The target is nicotinamide-nucleotide amidohydrolase PncC, from a bacterium of the FCB group. The site consists of a β-strand, neighbouring helices and adjoining loops, and the binder is a nanobody.

Target sequence: MIKKVFEYLISNNETISFAESCSGGNLSSSISKIPGASKIFVGSIVSYSKYSKEKVLGIKRNELNAFSTVSQETTIKMAEKVKEKFNSDYSIAITGNAGPTSDSSESNVGDCFIAISYKNEIFCEKYHLVMTREDFIKTVTNKSFKLFYDKIINQ

Starting nanobody: QVQLVETGGGLVQPGGSLRLSCTASGFTVGDYFMNWVRQAPGKGLEWLSGISAKEGVTYYADSVKGRFTISRDNAKNTLYLQMNSLQPDDTAVYFCAKESGNFVRIGSPNGADIWGQGTQVTVSS

The two are predicted to dock like this:
């Protein structure tokens, strides 16, 4: 899927940015491995902590307190903020609880959210992925580009 | 079964106000992202507003921001759209629509899975 997303962005002369949490930079790593990535990949923010979501992405503290850091609402805000910061045509944002243990009473191990923002639209999908942390990060990465393909490219 | 029923449409003069209601059965409105969408004569669907599950974060299309207000009453299992400063180009059939539990699409009607039958709003002098 990632190559199809890359080819689509190239052909449309459009750009993408990422706001990553649980994926730890794996979206950014995956896209940057493709020769010519600089033509479409503007940058990303790994907003791993609540502090970085507030101070780097600019999500208000009261919103972060009201929403779980692993939630539809937080992931949508991350996608909006990172798209604004990089002035890209698209953004993908991810939150999730890879486990094996959860420190948050607000989310279950395996829960994740992927949001995509483009123009005046935002969409977000919830997944539940019970697997190792390594497989979770790989799977979330693949699902992010598949979601882009299914909802943007192959509508 | 799962159903949405819109009420409150009618004829109103330019500058007037209406409050639309959407009563749900078979599910709890507070558990899902809920939308208002309209279809003007001869035009496609236009997404107007949405409200998120639980916390109730509201979203608006630029065309209605400041004039329309989405809200819900969980006790009555009802979604509302307060429409102020209505103009003739607000004339349309208005629908409420439910997103699925796992997917939302803000800014587009294409994310909704369950729709009401609609209520007609006509703005004319």
């Amino acid at each position: 899927m990632i190559k199809k997303v890359f080819e689509y962005l190239i052909s449309n002369n459009e750009t993408i940015s990422f706001a990553e949490s649980c994926s730890g930079g794996n979206l950014s790593s995956s896209i940057s491995k493709i020769p010519g990535a600089s033509k479409i990949f503007v940058g990303s923010i790994v907003s791993y902590s609540k502090y970085s979501k507030e101070k780097v992405l600019g999500i208000k503290r009261n919103e972060l307190n009201a929403f779980s850091t692993v939630s539809q609402e937080t992931t949508i805000k991350m996608a909006e903020k990172v798209k604004e910061k990089f002035n890209s045509d698209y953004s993908i944002a991810i939150t999730g609880n890879a486990g094996p243990t959860s420190d948050s009473s607000e989310s279950n191990v395996g829960d994740c959210f992927i949001a995509i923002s483009y123009k005046n639209e935002i969409f977000c999908e919830k997944y539940h992925l019970v697997m190792t942390r390594e497989d979770f990060i790989k799977t979330v990465t693949n699902k992010s580009f598949k979601l882009f393909y299914d909802k943007i490219i192959n509508q | 079964q799962v159903q949405l029923v819109e009420t409150g449409g009618g004829l109103v003069q330019p500058g007037g106000s209406l409050r639309l209601s959407c009563t749900a059965s078979g599910f709890t409105v507070g558990d899902y992202f809920m939308n208002w969408v309209r279809q003007a004569p001869g035009k496609g669907l236009e997404w107007l507003s949405g409200i998120s599950a639980k916390e109730g974060v509201t979203y608006y299309a630029d065309s209605v921001k400041g004039r329309f207000t989405i809200s819900r009453d969980n006790a009555k299992n009802t979604l509302y759209l307060q429409m102020n400063s209505l103009q003739p180009d607000d004339t349309a059939v208005y629908f409420c629509a439910k997103e699925s539990g796992n997917f939302v699409r803000i800014g587009s009607p294409n994310g909704a899975d369950i729709w009401g039958q609609g209520t007609q709003v006509t703005v004319s002098s």

All structures and outcomes here are computed predictions, untested by experiment. Numbering is sequential along each chain and follows no antibody scheme.

At the start, CDR3 lies along the strand, with binder N102, V104 and I106 making backbone hydrogen bonds to target K126, C124 and I122, respectively. Binder F103 rests against target F123, E125 and K151, and binder R105 forms a salt bridge with target E121. In CDR2, E55 and V57 meet target F67. Each mutant is built on the template, the best design so far, and all edits are in the binder.

## Mutant 1: G101E

Under G101E, predicted affinity moves upward. Neither glycine nor glutamate at this CDR3 position holds a steady target contact, so contacts do not explain the gain. Replacing glycine may restrain the loop just ahead of its paired stretch. G101E enters the template.

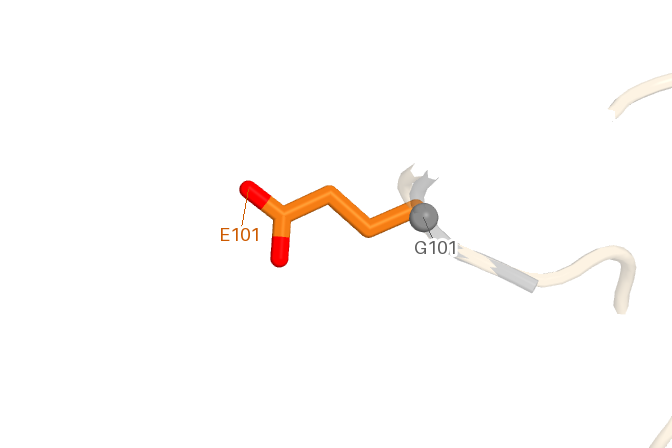
G101E, with the old residue gray and the new one orange; target residues, blue in close-ups, are too distant to be drawn here. In every panel, a dashed line is a polar contact in that particular model; a bond that most other predictions lack is treated as absent in the text.

## Mutant 2: V104M and G107Y

As a result of V104M and G107Y, computed affinity holds. M104 keeps the backbone bond and valine's contact with target Q72, and also reaches target I76. Y107 lies against target N120, E121 and I122, where glycine only grazed the first two. CDR3 appears to have room for this larger pair, but the added contact brings no net benefit. The template stays.

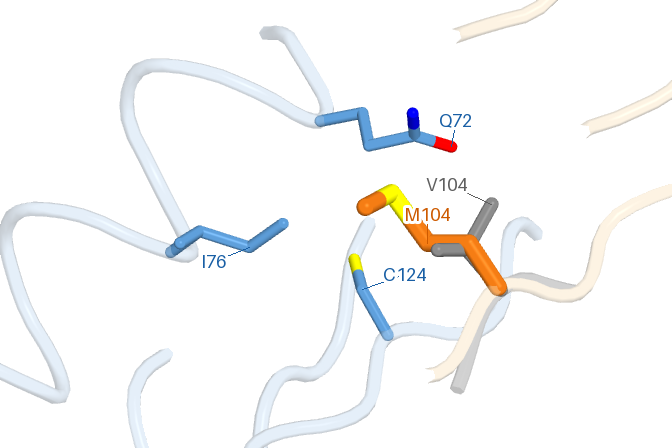
V104M with target Q72, I76 and C124.

## Mutant 3: S52D and S108N

The binder with S52D and S108N is predicted to underperform the template. In CDR3, N108 adds a hydrogen bond to target E121, which serine already touched. In CDR2, D52 puts a negative charge near target E73, where serine made only slight contact. Repulsion may outweigh the new bond, though the edits are not separated. Neither is kept.

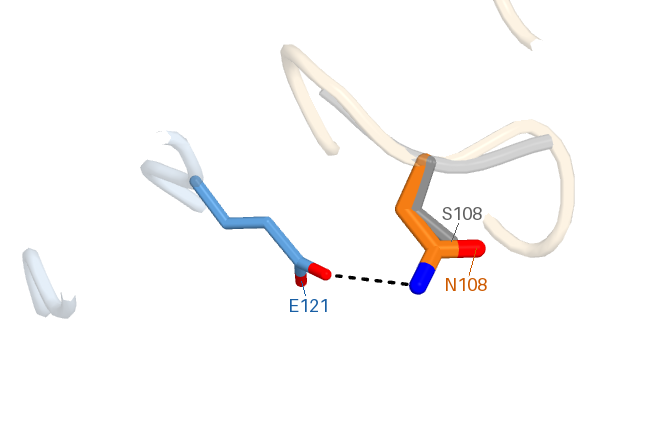
S108N with target E121.

## Mutant 4: N102D and F103L

With N102D and F103L, modelled binding suffers. D102 retains the backbone bond to target K126. Phenylalanine at binder position 103 spanned target F123, C124, E125 and K151, whereas leucine reaches only E125. Loss of the broad aromatic face is a plausible cause, although the added charge may contribute. Both edits are dropped.

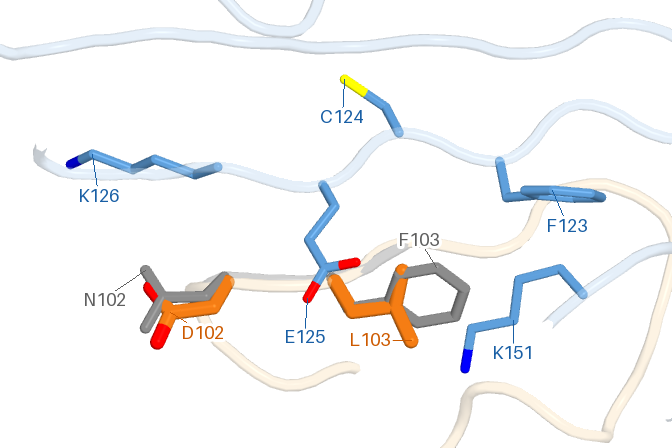
F103L and N102D with target F123, C124, E125, K126 and K151.

## Mutant 5: A53G

Under A53G, predicted affinity does not move. This CDR2 alanine only brushed target E73. Glycine makes no lasting contact, while binder E55 now touches E73. The methyl group seems to contribute little, and the template is unchanged.

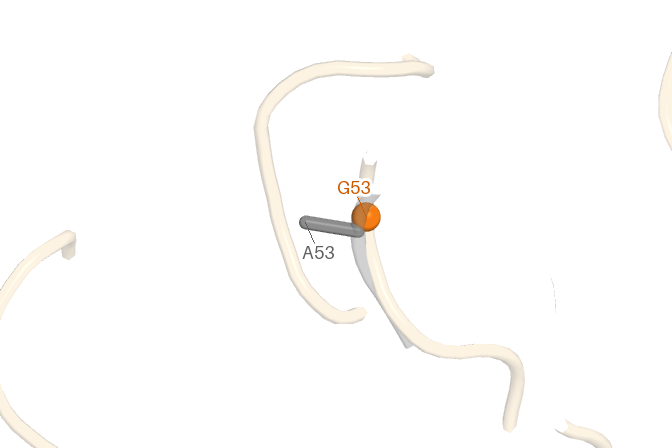
A53G, with no target residue near enough to draw.

## Mutant 6: N102F and F103M

As a result of N102F and F103M, computed affinity decreases. F102 preserves the backbone bond to target K126, but its ring finds no partner. M103, like leucine, keeps only target E125, suggesting that hydrophobicity alone cannot replace the ring at 103. The mutant is set aside.

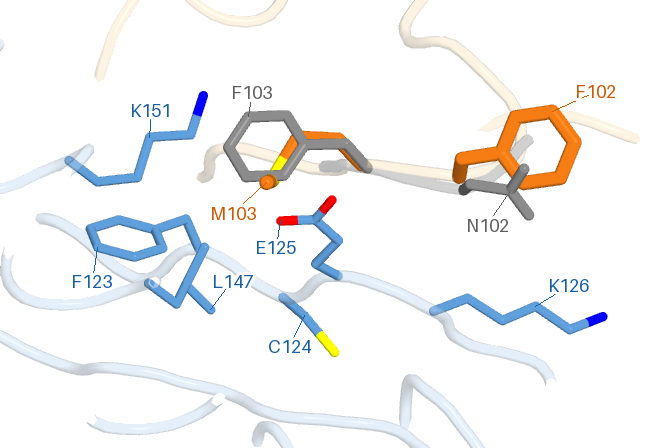
F103M and N102F with target F123 through K126, L147 and K151.

## Mutant 7: F103H and G107K

The binder with F103H and G107K falls far below the template in predicted affinity. H103 hydrogen-bonds to target E125 and still touches K151, but loses F123 and C124. K107 settles against target N120. A smaller, polar ring may suit the surface around target F123 poorly, although the lysine could share the cost. Neither edit is retained.

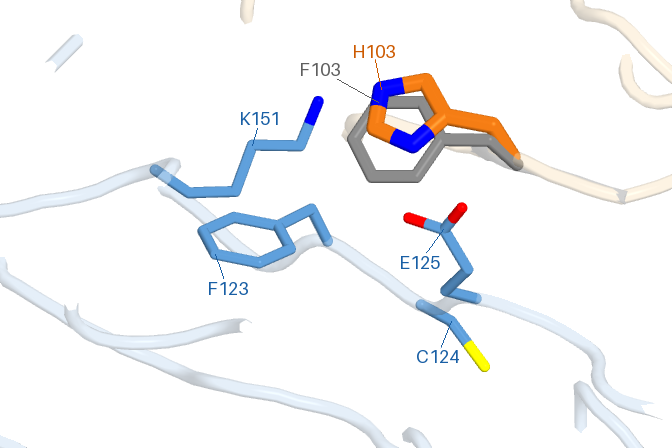
F103H with target F123, C124, E125 and K151.

## Mutant 8: E55V and D113E

With E55V and D113E, modelled binding improves. V55 touches target A66 and F67 as glutamate did, and binder Y59 gains contact with target I76. CDR3 position 113 has no steady target contact before or after. Valine plausibly suits the nonpolar patch better than a carboxylate, which is costly to shield from water, but its effect is not isolated. Both edits join the template.

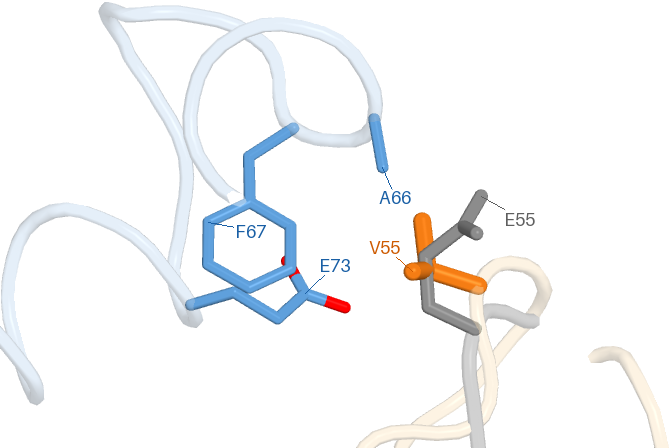
E55V with target A66, F67 and E73.

## Mutant 9: Y59P

Under Y59P, expected affinity moves downward. Proline gives up tyrosine's contact with target I76, and binder V55 loses target A66. Because proline restricts the backbone and lacks an amide hydrogen, it may also distort CDR2. The template keeps Y59.

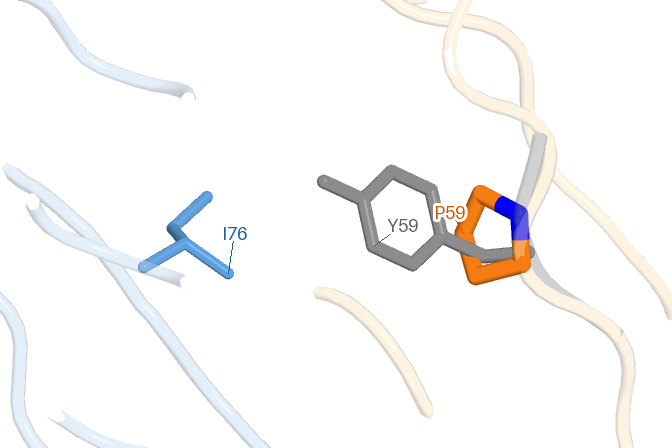
Y59P with target I76.

## Mutant 10: V57F and F103K

As a result of V57F and F103K, predicted affinity decreases. F57 keeps target F67 and adds E63 and K77, but K103 retains only target E125, losing F123 and K151. Binder Y59 also parts from target I76. The wider reach of F57 apparently cannot offset these losses, and the template stands.

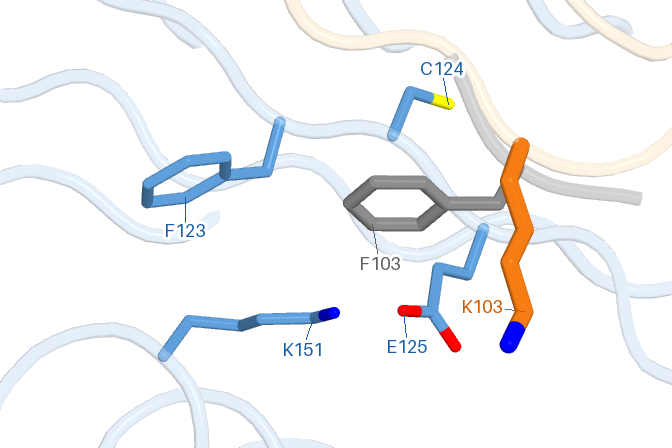
F103K with target F123, C124, E125 and K151.

## Mutant 11: F33Y and G107L

The binder with F33Y and G107L is predicted to underperform the template by a wide margin. In CDR1, Y33 loses phenylalanine's faint contact with target Q72, while in CDR3, L107 leans on target N120. Binder S108 gains a hydrogen bond to target E121, and binder Y59 loses target I76. These modest shifts do not explain so large a drop. Both edits are discarded.

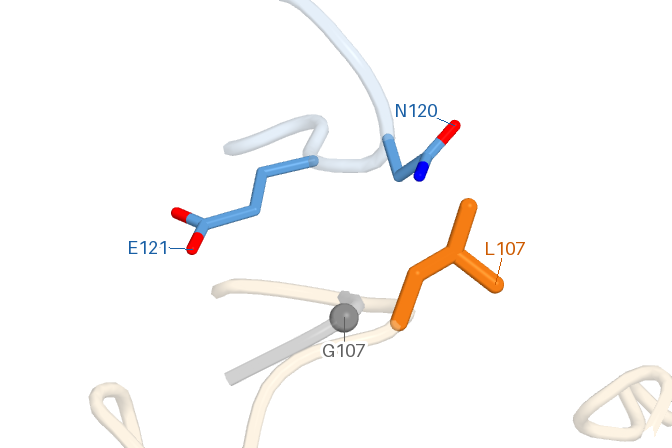
G107L with target N120 and E121.

## Mutant 12: A53K and E99D

With A53K and E99D, computed binding improves. K53 lies against target E73, which alanine scarcely reached. A positive side chain may complement this acidic spot, although no salt bridge is seen. CDR3 position 99 has no steady target contact in either form, but could act through loop shape. Binder Y59 loses target I76 here too, so that contact appears dispensable. Both edits are carried forward.

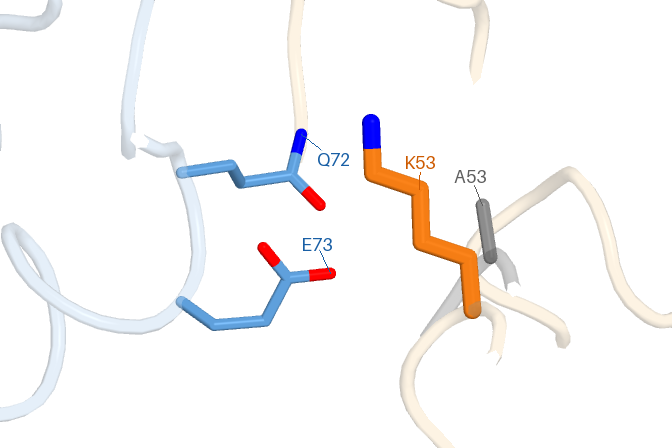
A53K with target Q72 and E73.

## Mutant 13: V104A and S108Y

Under V104A and S108Y, predicted affinity moves sharply downward. A104 keeps its contact with target Q72 and its backbone bond. Y108 extends beyond target E121 to F123, while binder R105 loses both its salt bridge to E121 and its contact with F123. Tyrosine may be crowding out the arginine, and a new hydrogen bond from binder S52 to target E73 does not compensate. The template stays.

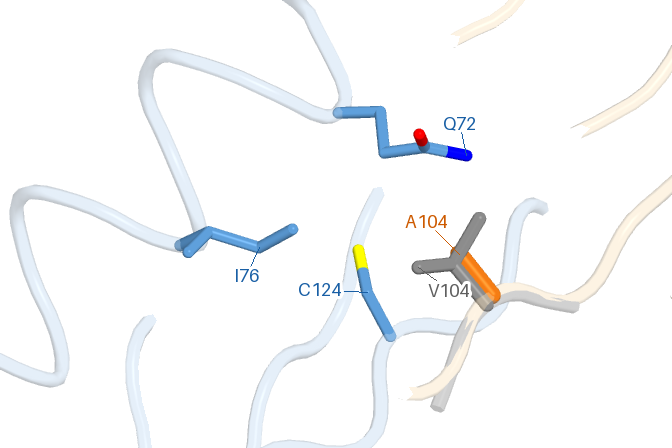
V104A with target Q72, I76 and C124.

## Mutant 14: V57L and N102P

As a result of V57L and N102P, computed affinity decreases greatly. In the template, V57 touches target F67 and N102 pairs with the backbone of target K126. The mutant cannot be placed reliably, so its contacts are unknown. Proline could disrupt strand pairing, but that is conjecture. Neither edit is kept.

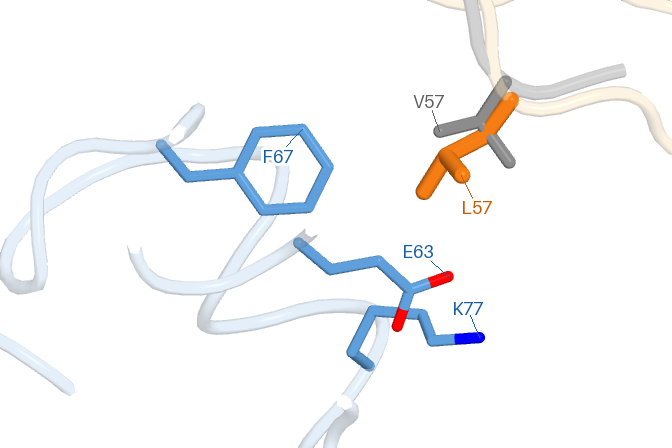
V57L with target E63, F67 and K77.

## Mutant 15: N102G and G107S

The binder with N102G and G107S is expected to bind far more weakly than the template. Its position on the target is also uncertain, leaving the fate of the bond to target K126 and the light contacts with N120 and E121 unresolved. Adding one glycine and removing another may change the shape CDR3 prefers. Both edits are dropped.

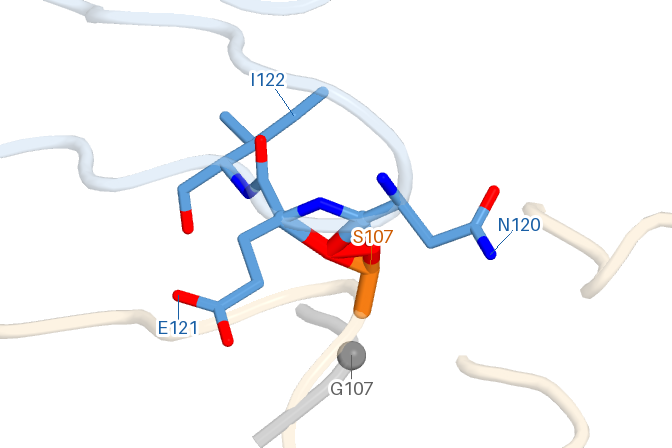
G107S with target N120, E121 and I122.

## Mutant 16: S52G and S108L

With S52G and S108L, modelled binding suffers severely. G52 gives up a marginal contact with target E73. L108 touches target F123 as well as E121, and binder R105 again loses its salt bridge. The parallel with S108Y suggests that bulk here displaces the arginine, though neither edit is tested alone. The template is unchanged.

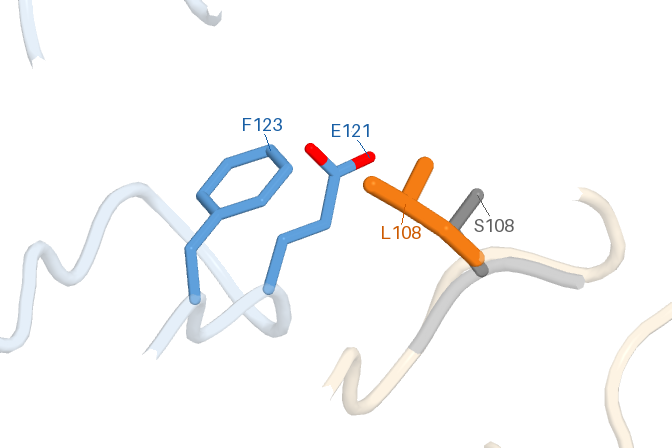
S108L with target E121 and F123.

## The resulting design

The best design is mutant 12, carrying A53K, E55V, E99D, G101E and D113E. Its predicted binding is far better than that of the starting nanobody, and its interface is modelled with confidence.

Final sequence: QVQLVETGGGLVQPGGSLRLSCTASGFTVGDYFMNWVRQAPGKGLEWLSGISKKVGVTYYADSVKGRFTISRDNAKNTLYLQMNSLQPDDTAVYFCAKDSENFVRIGSPNGAEIWGQGTQVTVSS

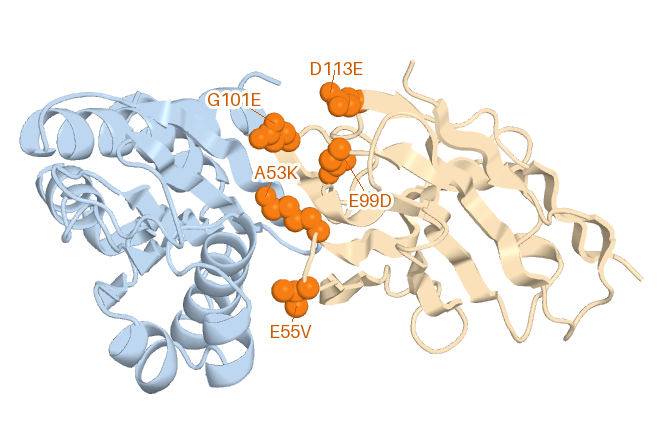
The final complex, with the target pale blue, the binder pale orange and side chains that differ from the start as orange spheres.

## What this target wants

The predictions favor a CDR3 that pairs with the target strand through the backbones of N102, V104 and I106. They favor phenylalanine at binder position 103, against target F123, E125 and K151, and arginine at 105, bridging to target E121 with a small serine nearby at 108. Every mutant altering binder position 102, 103 or 108 fares worse, though each carries two edits.

In CDR2, the favored arrangement is lysine at 53 beside target E73, with valines at 55 and 57 on the nonpolar patch around target F67. Binder E101 is preferred to glycine despite having no steady contact, while the separate worth of D99 and E113 is unknown.

The predictions argue against a negative charge at binder position 52, proline at 59 or 102, loss of the phenyl ring at 103, and bulk at 108. Glycine is the safest choice at 107, although tyrosine is tolerated alongside V104M. Additional contact is not by itself enough to improve predicted binding, especially when F103 or R105 loses its place.